# Designing a minibinder for a bacterial ABM domain-containing protein

The target is a bacterial ABM domain-containing protein: MANITVLVSYRSLPDQIDLAKRDLTSLIATVQAIEADCGGITLLQDANDPTRFTLFENWPSQAVFLGPHMQQPHIQAFIQKAGAFLAGPPDISFWHPASRP

The starting minibinder is: MTKEELIKLLEKIAKENGLYDQFKRWVKSELDDTQLGWLIMWLMGNIKPEEYDEIEKAFDEYKNQ

Predicted complex (target, then binder):
Amino acid sequence: MANITVLVSYRSLPDQIDLAKRDLTSLIATVQAIEADCGGITLLQDANDPTRFTLFENWPSQAVFLGPHMQQPHIQAFIQKAGAFLAGPPDISFWHPASRP
Amino acid sequence: MTKEELIKLLEKIAKENGLYDQFKRWVKSELDDTQLGWLIMWLMGNIKPEEYDEIEKAFDEYKNQ
């Protein structure tokens, strides 16, 4: 049984913080409603930089995230419009729990 | 195909589709392969499907080197 934590970090354009937050919130709701593979997503905003957002996501595997998940129409629709509010591609990293026996 | 060759192809297509300023702002000195895939998905989502095959073939060639 493999679990993967995915951290997806975005930076909004300085004048589009509210739009980025709304669109990220809407995306997360859609993913959790539609994608059975999604183990949960928490949206975090940097306490010291309101343009920085990190999604803390749980998925069955890196392959599921990078393949089927990234090919979903709602993901592609989000990416298509991202230029209006994001300063660039996200940073994406993959993690296992390190403190469990 | 090298990453530089792939980025030049994407830049050309972005230019032809009125997306050059956006593309230029997003392409940093070095993107990792995940970010490159994300950029390609963005580009494909903003152009006509007739241009997808060229991009997909180029990305596949890049990944399989």

All structures and effects on binding described here are computed predictions, not measurements.

## The contacts along target residues 79 to 91

Binder Trp26, on helix 2, lies against target Ala82, Gly83, Ala87, Gly88 and Pro89 and hydrogen-bonds to the Leu86 backbone. Does Trp26→Tyr bring stronger binding than the incumbent, the best design so far and at present the starting one?

No, predicted binding weakens. Tyrosine keeps target Ala87 through Pro89 but loses Ala82 and bonds to the Gly83 backbone instead of Leu86. Binder Trp38 also loses target Leu86, so the new bond may come at the expense of packing.

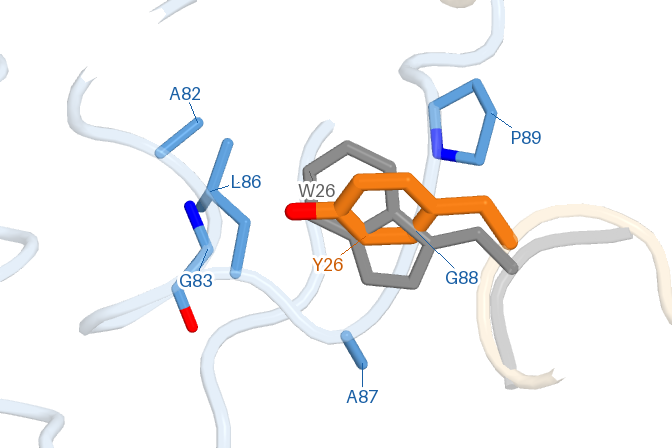
Trp26→Tyr beside target Gly83 and Leu86 through Pro89, with the old side chain gray, the new one orange and target residues blue. Dashes in these pictures mark polar contacts in a single prediction; the description keeps to bonds found in a majority of the models.

Binder Gln35, on helix 3, rests on target Pro89 and hydrogen-bonds to Asp91 and the Pro90 backbone. Is Gln35→Val likely to harm binding?

Yes, severe harm is predicted, and the mutant cannot be placed reliably on the target. Valine's short, nonpolar side chain cannot replace those hydrogen bonds, which may anchor the helix.

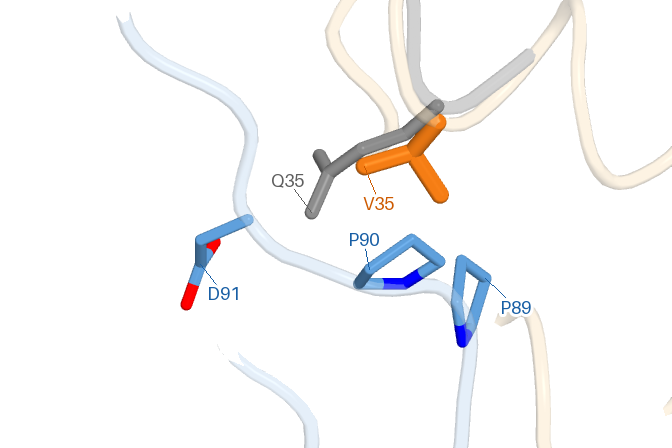
Gln35→Val, laid onto the earlier design's pose, near target Pro89, Pro90 and Asp91.

Binder Trp38, a turn along helix 3, nestles among target Ile79, Ala82, Leu86, Pro89 and Pro90. What is the expected outcome of Trp38→Met?

Binding is expected to be greatly impaired, and no dependable bound arrangement emerges. A thin, flexible methionine probably cannot cover the hydrophobic patch that the broad indole ring spans.

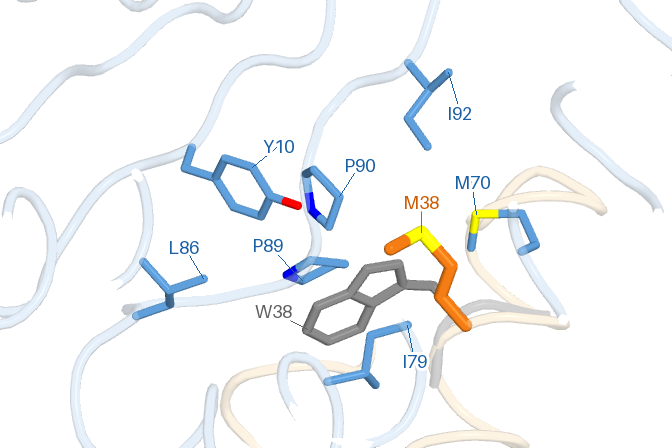
Trp38→Met among target Ile79, Leu86, Pro89 and Pro90.

Binder Asn46, on helix 3, hydrogen-bonds to the backbone of target Gln80. Is the Asn46→Tyr mutant a better binder than the incumbent?

No, it is predicted to be poorer. Tyrosine still bonds to target Gln80 and adds packing against it, but binder Trp38 loses target Leu86. Accommodating the bulky ring may disturb a more valuable contact.

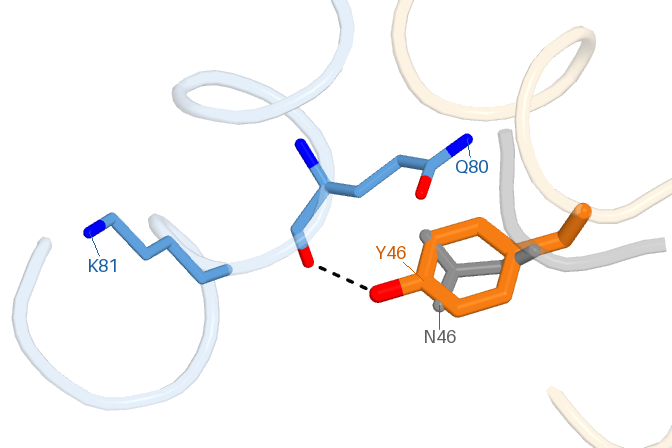
Asn46→Tyr beside target Gln80 and Lys81.

Binder Gln22, on helix 2, leans on target Gly83. Is Gln22→Tyr better, worse or the same for binding?

Worse, by prediction. Tyrosine still meets target Gly83, while binder Met41 parts from target Met70. The ring gains no new partner and may subtly alter how the binder sits.

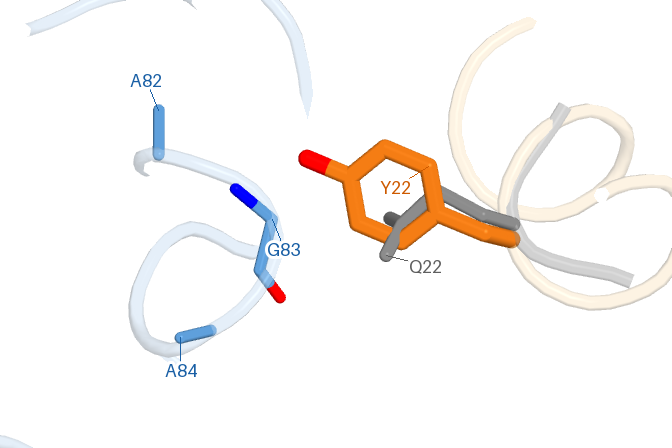
Gln22→Tyr near target Ala82, Gly83 and Ala84.

Does Gln22→Lys, at that same contact with target Gly83, cost anything in binding?

Yes, modelled binding drops. Lysine finds no lasting partner, perhaps because its charged tip prefers water to this uncharged spot.

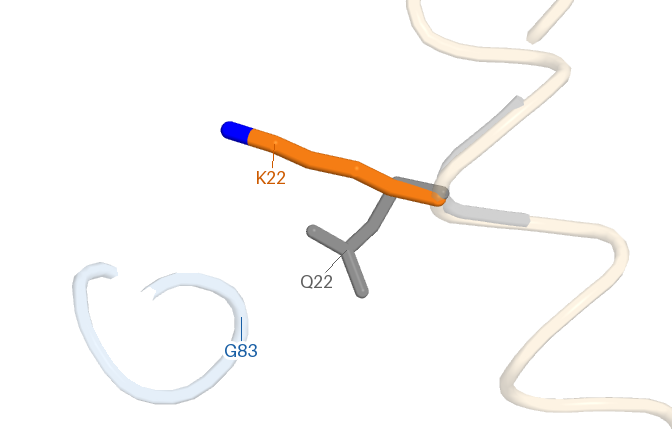
Gln22→Lys beside target Gly83.

## The target strand and the loop leading into it

Binder Thr34, on helix 3, touches Ile92 in a target strand. Does Thr34→Ile bring stronger binding than the incumbent?

Yes, stronger binding is predicted, and this mutant becomes the incumbent. Isoleucine keeps target Ile92 and also reaches Leu66 and Phe94. It branches like threonine but is larger and has no hydroxyl, which probably suits these hydrophobic neighbors.

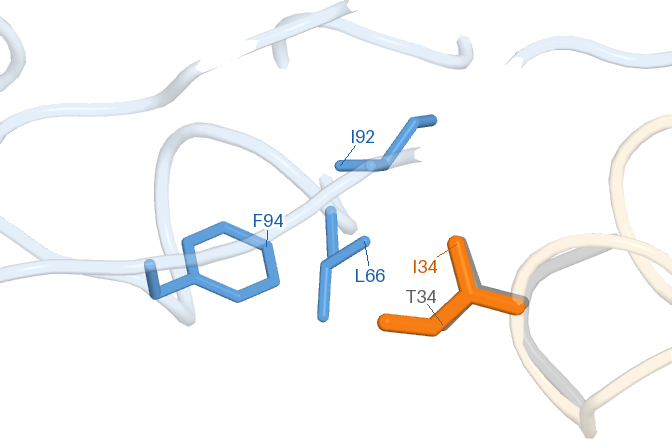
Thr34→Ile among target Leu66, Ile92 and Phe94.

Binder Ile34 now sits on that patch, Arg25 grazes target Leu13 and Gly83, binder Gln35 holds target Pro89 and the Pro90 backbone, and binder Met41 meets target Met70 and Ile79. Is combining Arg25→His, Ile34→Val, Gln35→Met and Met41→Glu likely to be harmful?

Yes, the predicted harm is large, and the binder's placement becomes uncertain. Losing glutamine's hydrogen bond and putting a charge against hydrophobic residues are plausible causes, but this mutant cannot separate the four substitutions.

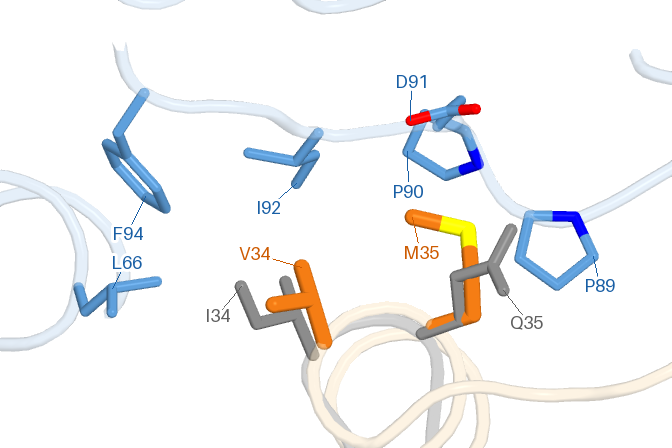
Ile34→Val and Gln35→Met, laid onto the earlier design's pose, near target Leu66, Pro90, Ile92 and Phe94.

Binder Trp26 covers target Ala82, Gly83 and the loop from Leu86 to Pro89, while binder Ile34 holds the strand patch. Binder Trp42 contacts target Ile79 and Gln80, and binder Ile55, on helix 4, has no regular target partner. What is expected of Trp26→Phe, Ile34→Phe, Trp42→Phe and Ile55→Val together?

Binding is expected to be much impaired. The binder shifts, taking Phe34 to target Tyr10, Phe78, Ala82, Leu86, Gly88 and Pro90, while the other three new residues make no sustained contact. The ring at 34 may be too bulky for its old site, though no single substitution can be blamed.

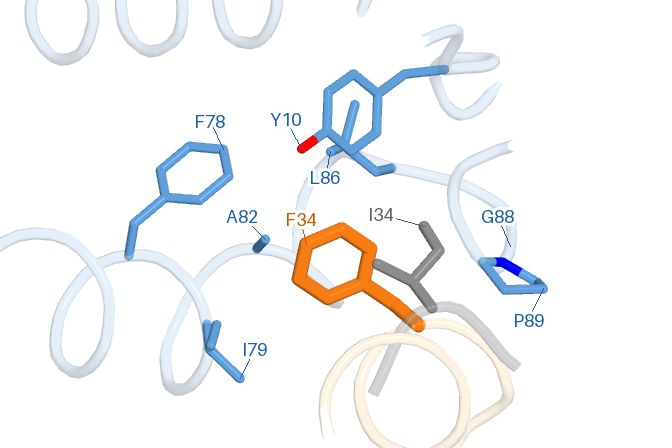
Ile34→Phe, with the old binder laid onto the new pose, near target Tyr10, Phe78, Ala82 and Leu86.

Binder Gln35 still rests on target Pro89 and bonds to the Pro90 backbone. Does Gln35→Leu make a better binder than the incumbent?

No, it is predicted to be far poorer, with no trustworthy docking position. Leucine is closer to glutamine in size than valine is, which suggests that the missing amide matters more than bulk.

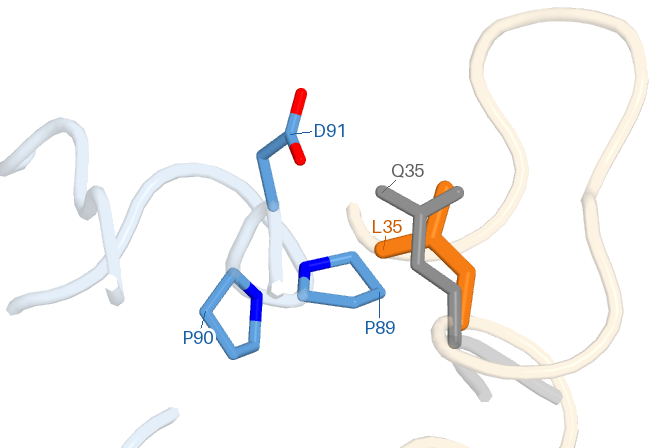
Gln35→Leu, laid onto the earlier design's pose, beside target Pro89, Pro90 and Asp91.

Is Gln35→Met alone, facing those same target prolines, better, worse or the same for binding?

Far worse in the prediction, again without a credible bound structure. Methionine has glutamine's reach and flexibility but cannot donate a side-chain hydrogen bond, pointing once more to the bond with target Pro90.

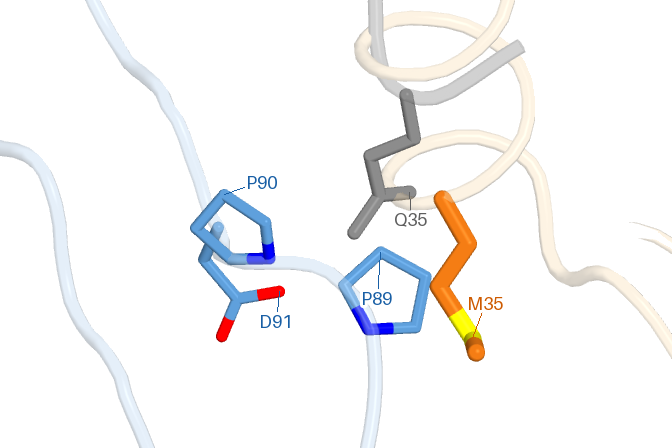
Gln35→Met beside target Pro89, Pro90 and Asp91.

Binder Leu31, in the loop between helices 2 and 3, only brushes target Pro89. Does Leu31→Ala cost any binding?

No, predicted binding holds about level, and the incumbent keeps its leucine. Alanine makes no consistent target contact, so that light touch probably contributes little.

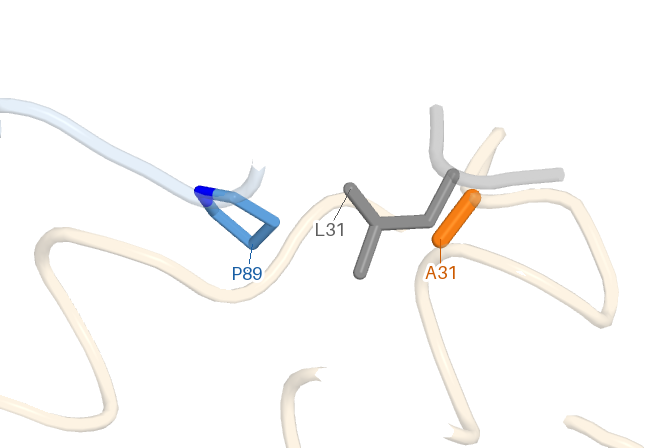
Leu31→Ala near target Pro89.

## The target's helical surface and neighboring loop

Binder Trp26 spans target Ala82, Gly83 and Leu86 through Pro89, bonding to the Leu86 backbone. With Ile34 now in the binder, does Trp26→Tyr bring stronger binding?

No, predicted binding weakens sharply. As before, tyrosine bonds to the target Gly83 backbone and lies on Ala87 through Pro89, while binder Trp38 loses target Leu86. The repeat suggests that tyrosine favors an arrangement that loosens nearby packing.

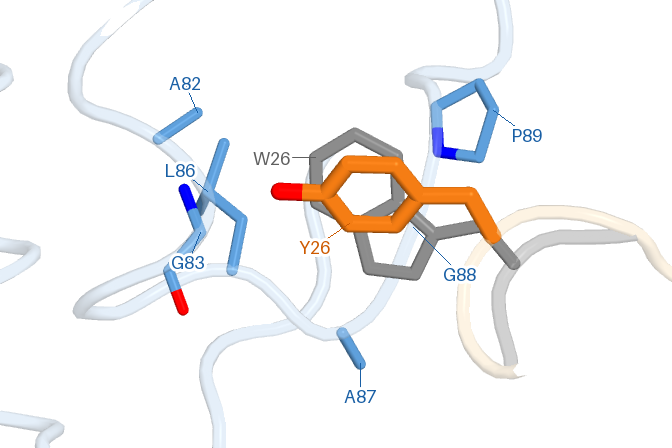
Trp26→Tyr with target Ala82, Gly83 and Leu86 through Pro89.

Binder Met41, on helix 3, lies against target Met70 and Ile79. Is Met41→Phe likely to harm binding?

Yes, harm is predicted. Phenylalanine touches the same residues, so the contacts do not explain the loss. A flexible chain may simply fit better than a rigid ring.

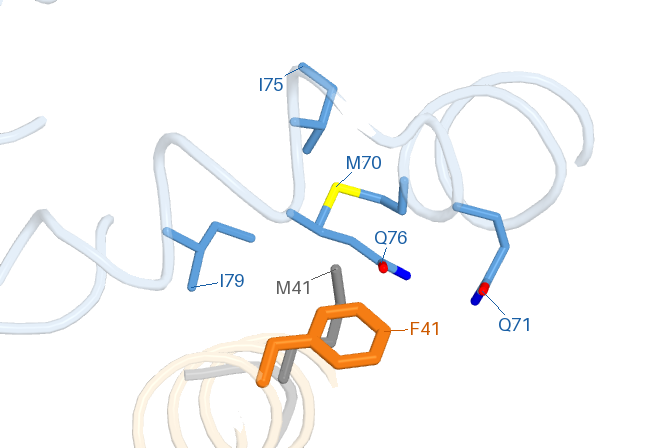
Met41→Phe near target Met70, Gln76 and Ile79.

Binder Gln22 meets target Gly83, and binder Leu31 skims target Pro89. Binder Ile34 covers target Leu66, Ile92 and Phe94, and binder Gln35 engages target Pro89 and Pro90. What outcome is expected from Gln22→Val, Leu31→Ile, Ile34→Leu and Gln35→Leu?

Expected binding is greatly impaired. Val22 keeps target Gly83, but Ile31 has no stable contact, Leu34 misses target Phe94, and Leu35 touches target Pro90 without a hydrogen bond. Binder Trp26 loses packing with target Leu86 and Ala87, and binder Trp38 with target Ala82. New bonds from binder Arg25 to the target Gly83 and Leu86 backbones do not compensate. Gln35→Leu, very damaging alone, could be enough to explain the result.

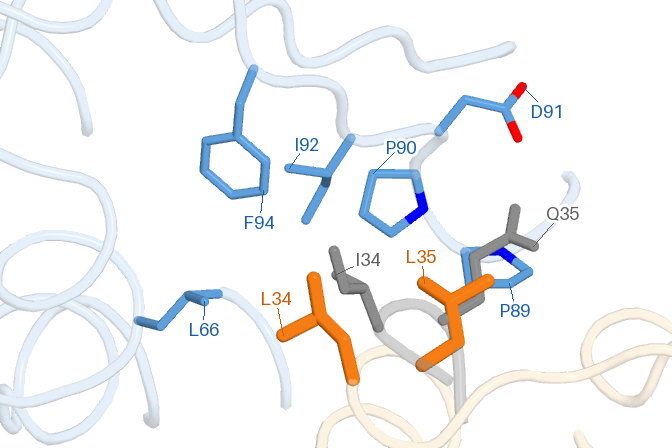
Ile34→Leu and Gln35→Leu near target Leu66, Pro90, Ile92 and Phe94.

Binder Trp38 bridges target Ile79 and Ala82 in the helix and Leu86, Pro89 and Pro90 in the loop. Is the Trp38→His mutant a better binder than the incumbent?

No, it is computed to be far poorer, and its position on the target is unresolved. Histidine is aromatic but smaller and more polar. Taken with methionine, this suggests that the site needs a large hydrophobic surface.

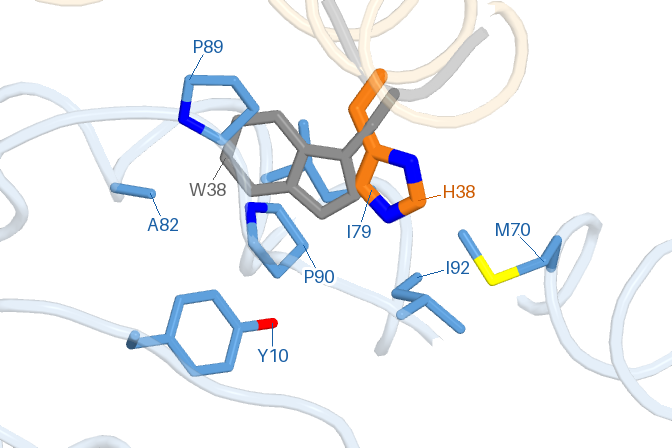
Trp38→His among target Ile79, Ala82, Pro89 and Pro90.

Binder Trp26 still lies across target Ala82, Gly83 and the loop, bonded to the Leu86 backbone. Is Trp26→Phe on its own better, worse or the same for binding?

Far better, by prediction, and it becomes the incumbent. Phenylalanine rests on target Ala87, Gly88 and Pro89. Binder Arg25 now presses against target Leu13 and hydrogen-bonds to the Gly83 and Leu86 backbones. The smaller ring plausibly makes room for arginine, whereas tyrosine's hydroxyl may compete for target Gly83. The earlier four-substitution mutant containing Phe26 hid this benefit.

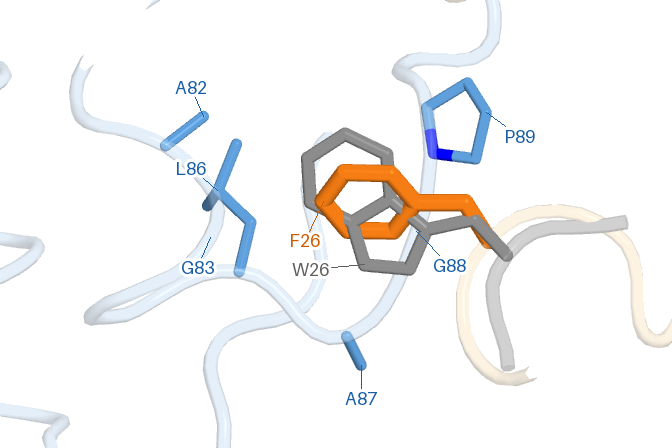
Trp26→Phe with target Ala82, Gly83 and Leu86 through Pro89.

Binder Gln22 touches target Gly83. On binder helix 3, Asp33 and Gly37 have no lasting target contact, and the Gly45 backbone bonds to target Gln80. Does combining Gln22→Thr, Asp33→Glu, Gly37→Met and Gly45→Leu cost any binding?

No, predicted binding improves, and all four substitutions enter the incumbent. Leu45 keeps the backbone bond and settles against target Gln76, Ile79 and Gln80, while binder Met41 gives up a contact with target Gln76. Thr22 just grazes target Gly83, Met37 just grazes target Leu66, and Glu33 stays unengaged. Leucine's added packing is a plausible source of the gain, but it is not tested alone.

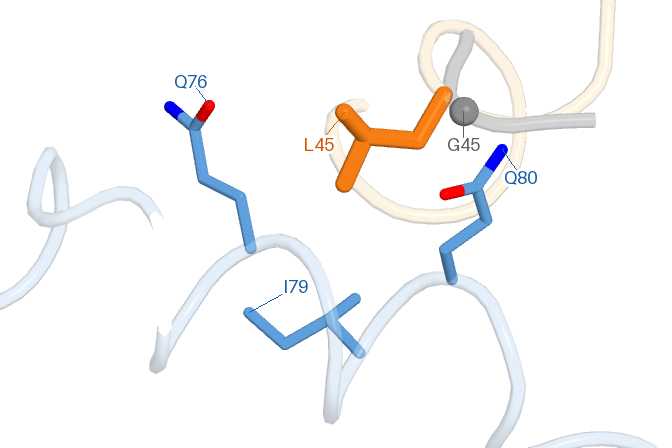
Gly45→Leu beside target Gln76, Ile79 and Gln80.

In this incumbent, binder Phe26 covers target Ala82 and Leu86 through Pro89. Does Phe26→Ile bring stronger binding?

No, predicted binding weakens greatly. Isoleucine reaches only target Gly88 and Pro89, and binder Trp38 loses target Leu86, although binder Thr22 sits more firmly on target Gly83. A flat ring probably covers this loop better than a short, branched chain.

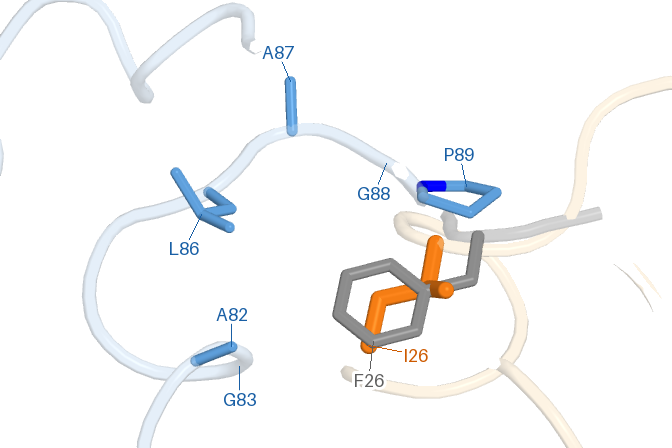
Phe26→Ile with target Ala82, Gly83 and Leu86 through Pro89.

## The whole interface

The best design overall carries Gln22→Thr, Trp26→Phe, Asp33→Glu, Thr34→Ile, Gly37→Met and Gly45→Leu. Its interface is modelled with confidence, and it is predicted to bind far better than the starting design.

Its sequence is: MTKEELIKLLEKIAKENGLYDTFKRFVKSELDEIQLMWLIMWLMLNIKPEEYDEIEKAFDEYKNQ

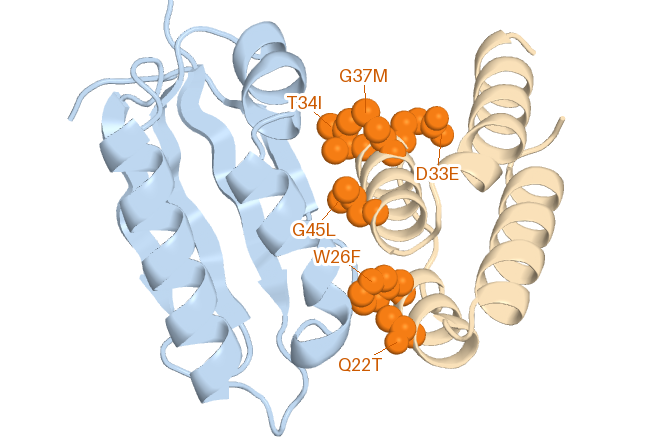
The final complex, with the target pale blue, the binder pale orange and side chains that differ from the start as orange spheres.

What does this target want from a binder?

The predictions favor hydrophobic packing secured by hydrogen bonds to the target's backbone. Binder Trp38 supplies a large ring between the target's helix and loop, and binder Gln35 supplies an amide for target Pro90. Every replacement tried at either position fares far worse.

At binder position 26 they favor phenylalanine, with neighboring Arg25 bonding to target Gly83 and Leu86. Isoleucine suits position 34, against target Ile92 and Phe94, and methionine suits 41, against target Met70 and Ile79. Binder Trp42, Leu45 and Asn46 complete the surface around target Ile79 and Gln80, though the individual value of the first two is untested.

The predictions argue against nonpolar residues at binder position 35, smaller side chains at 38, tyrosine or isoleucine at 26, phenylalanine at 41, tyrosine at 46, and tyrosine or lysine at 22.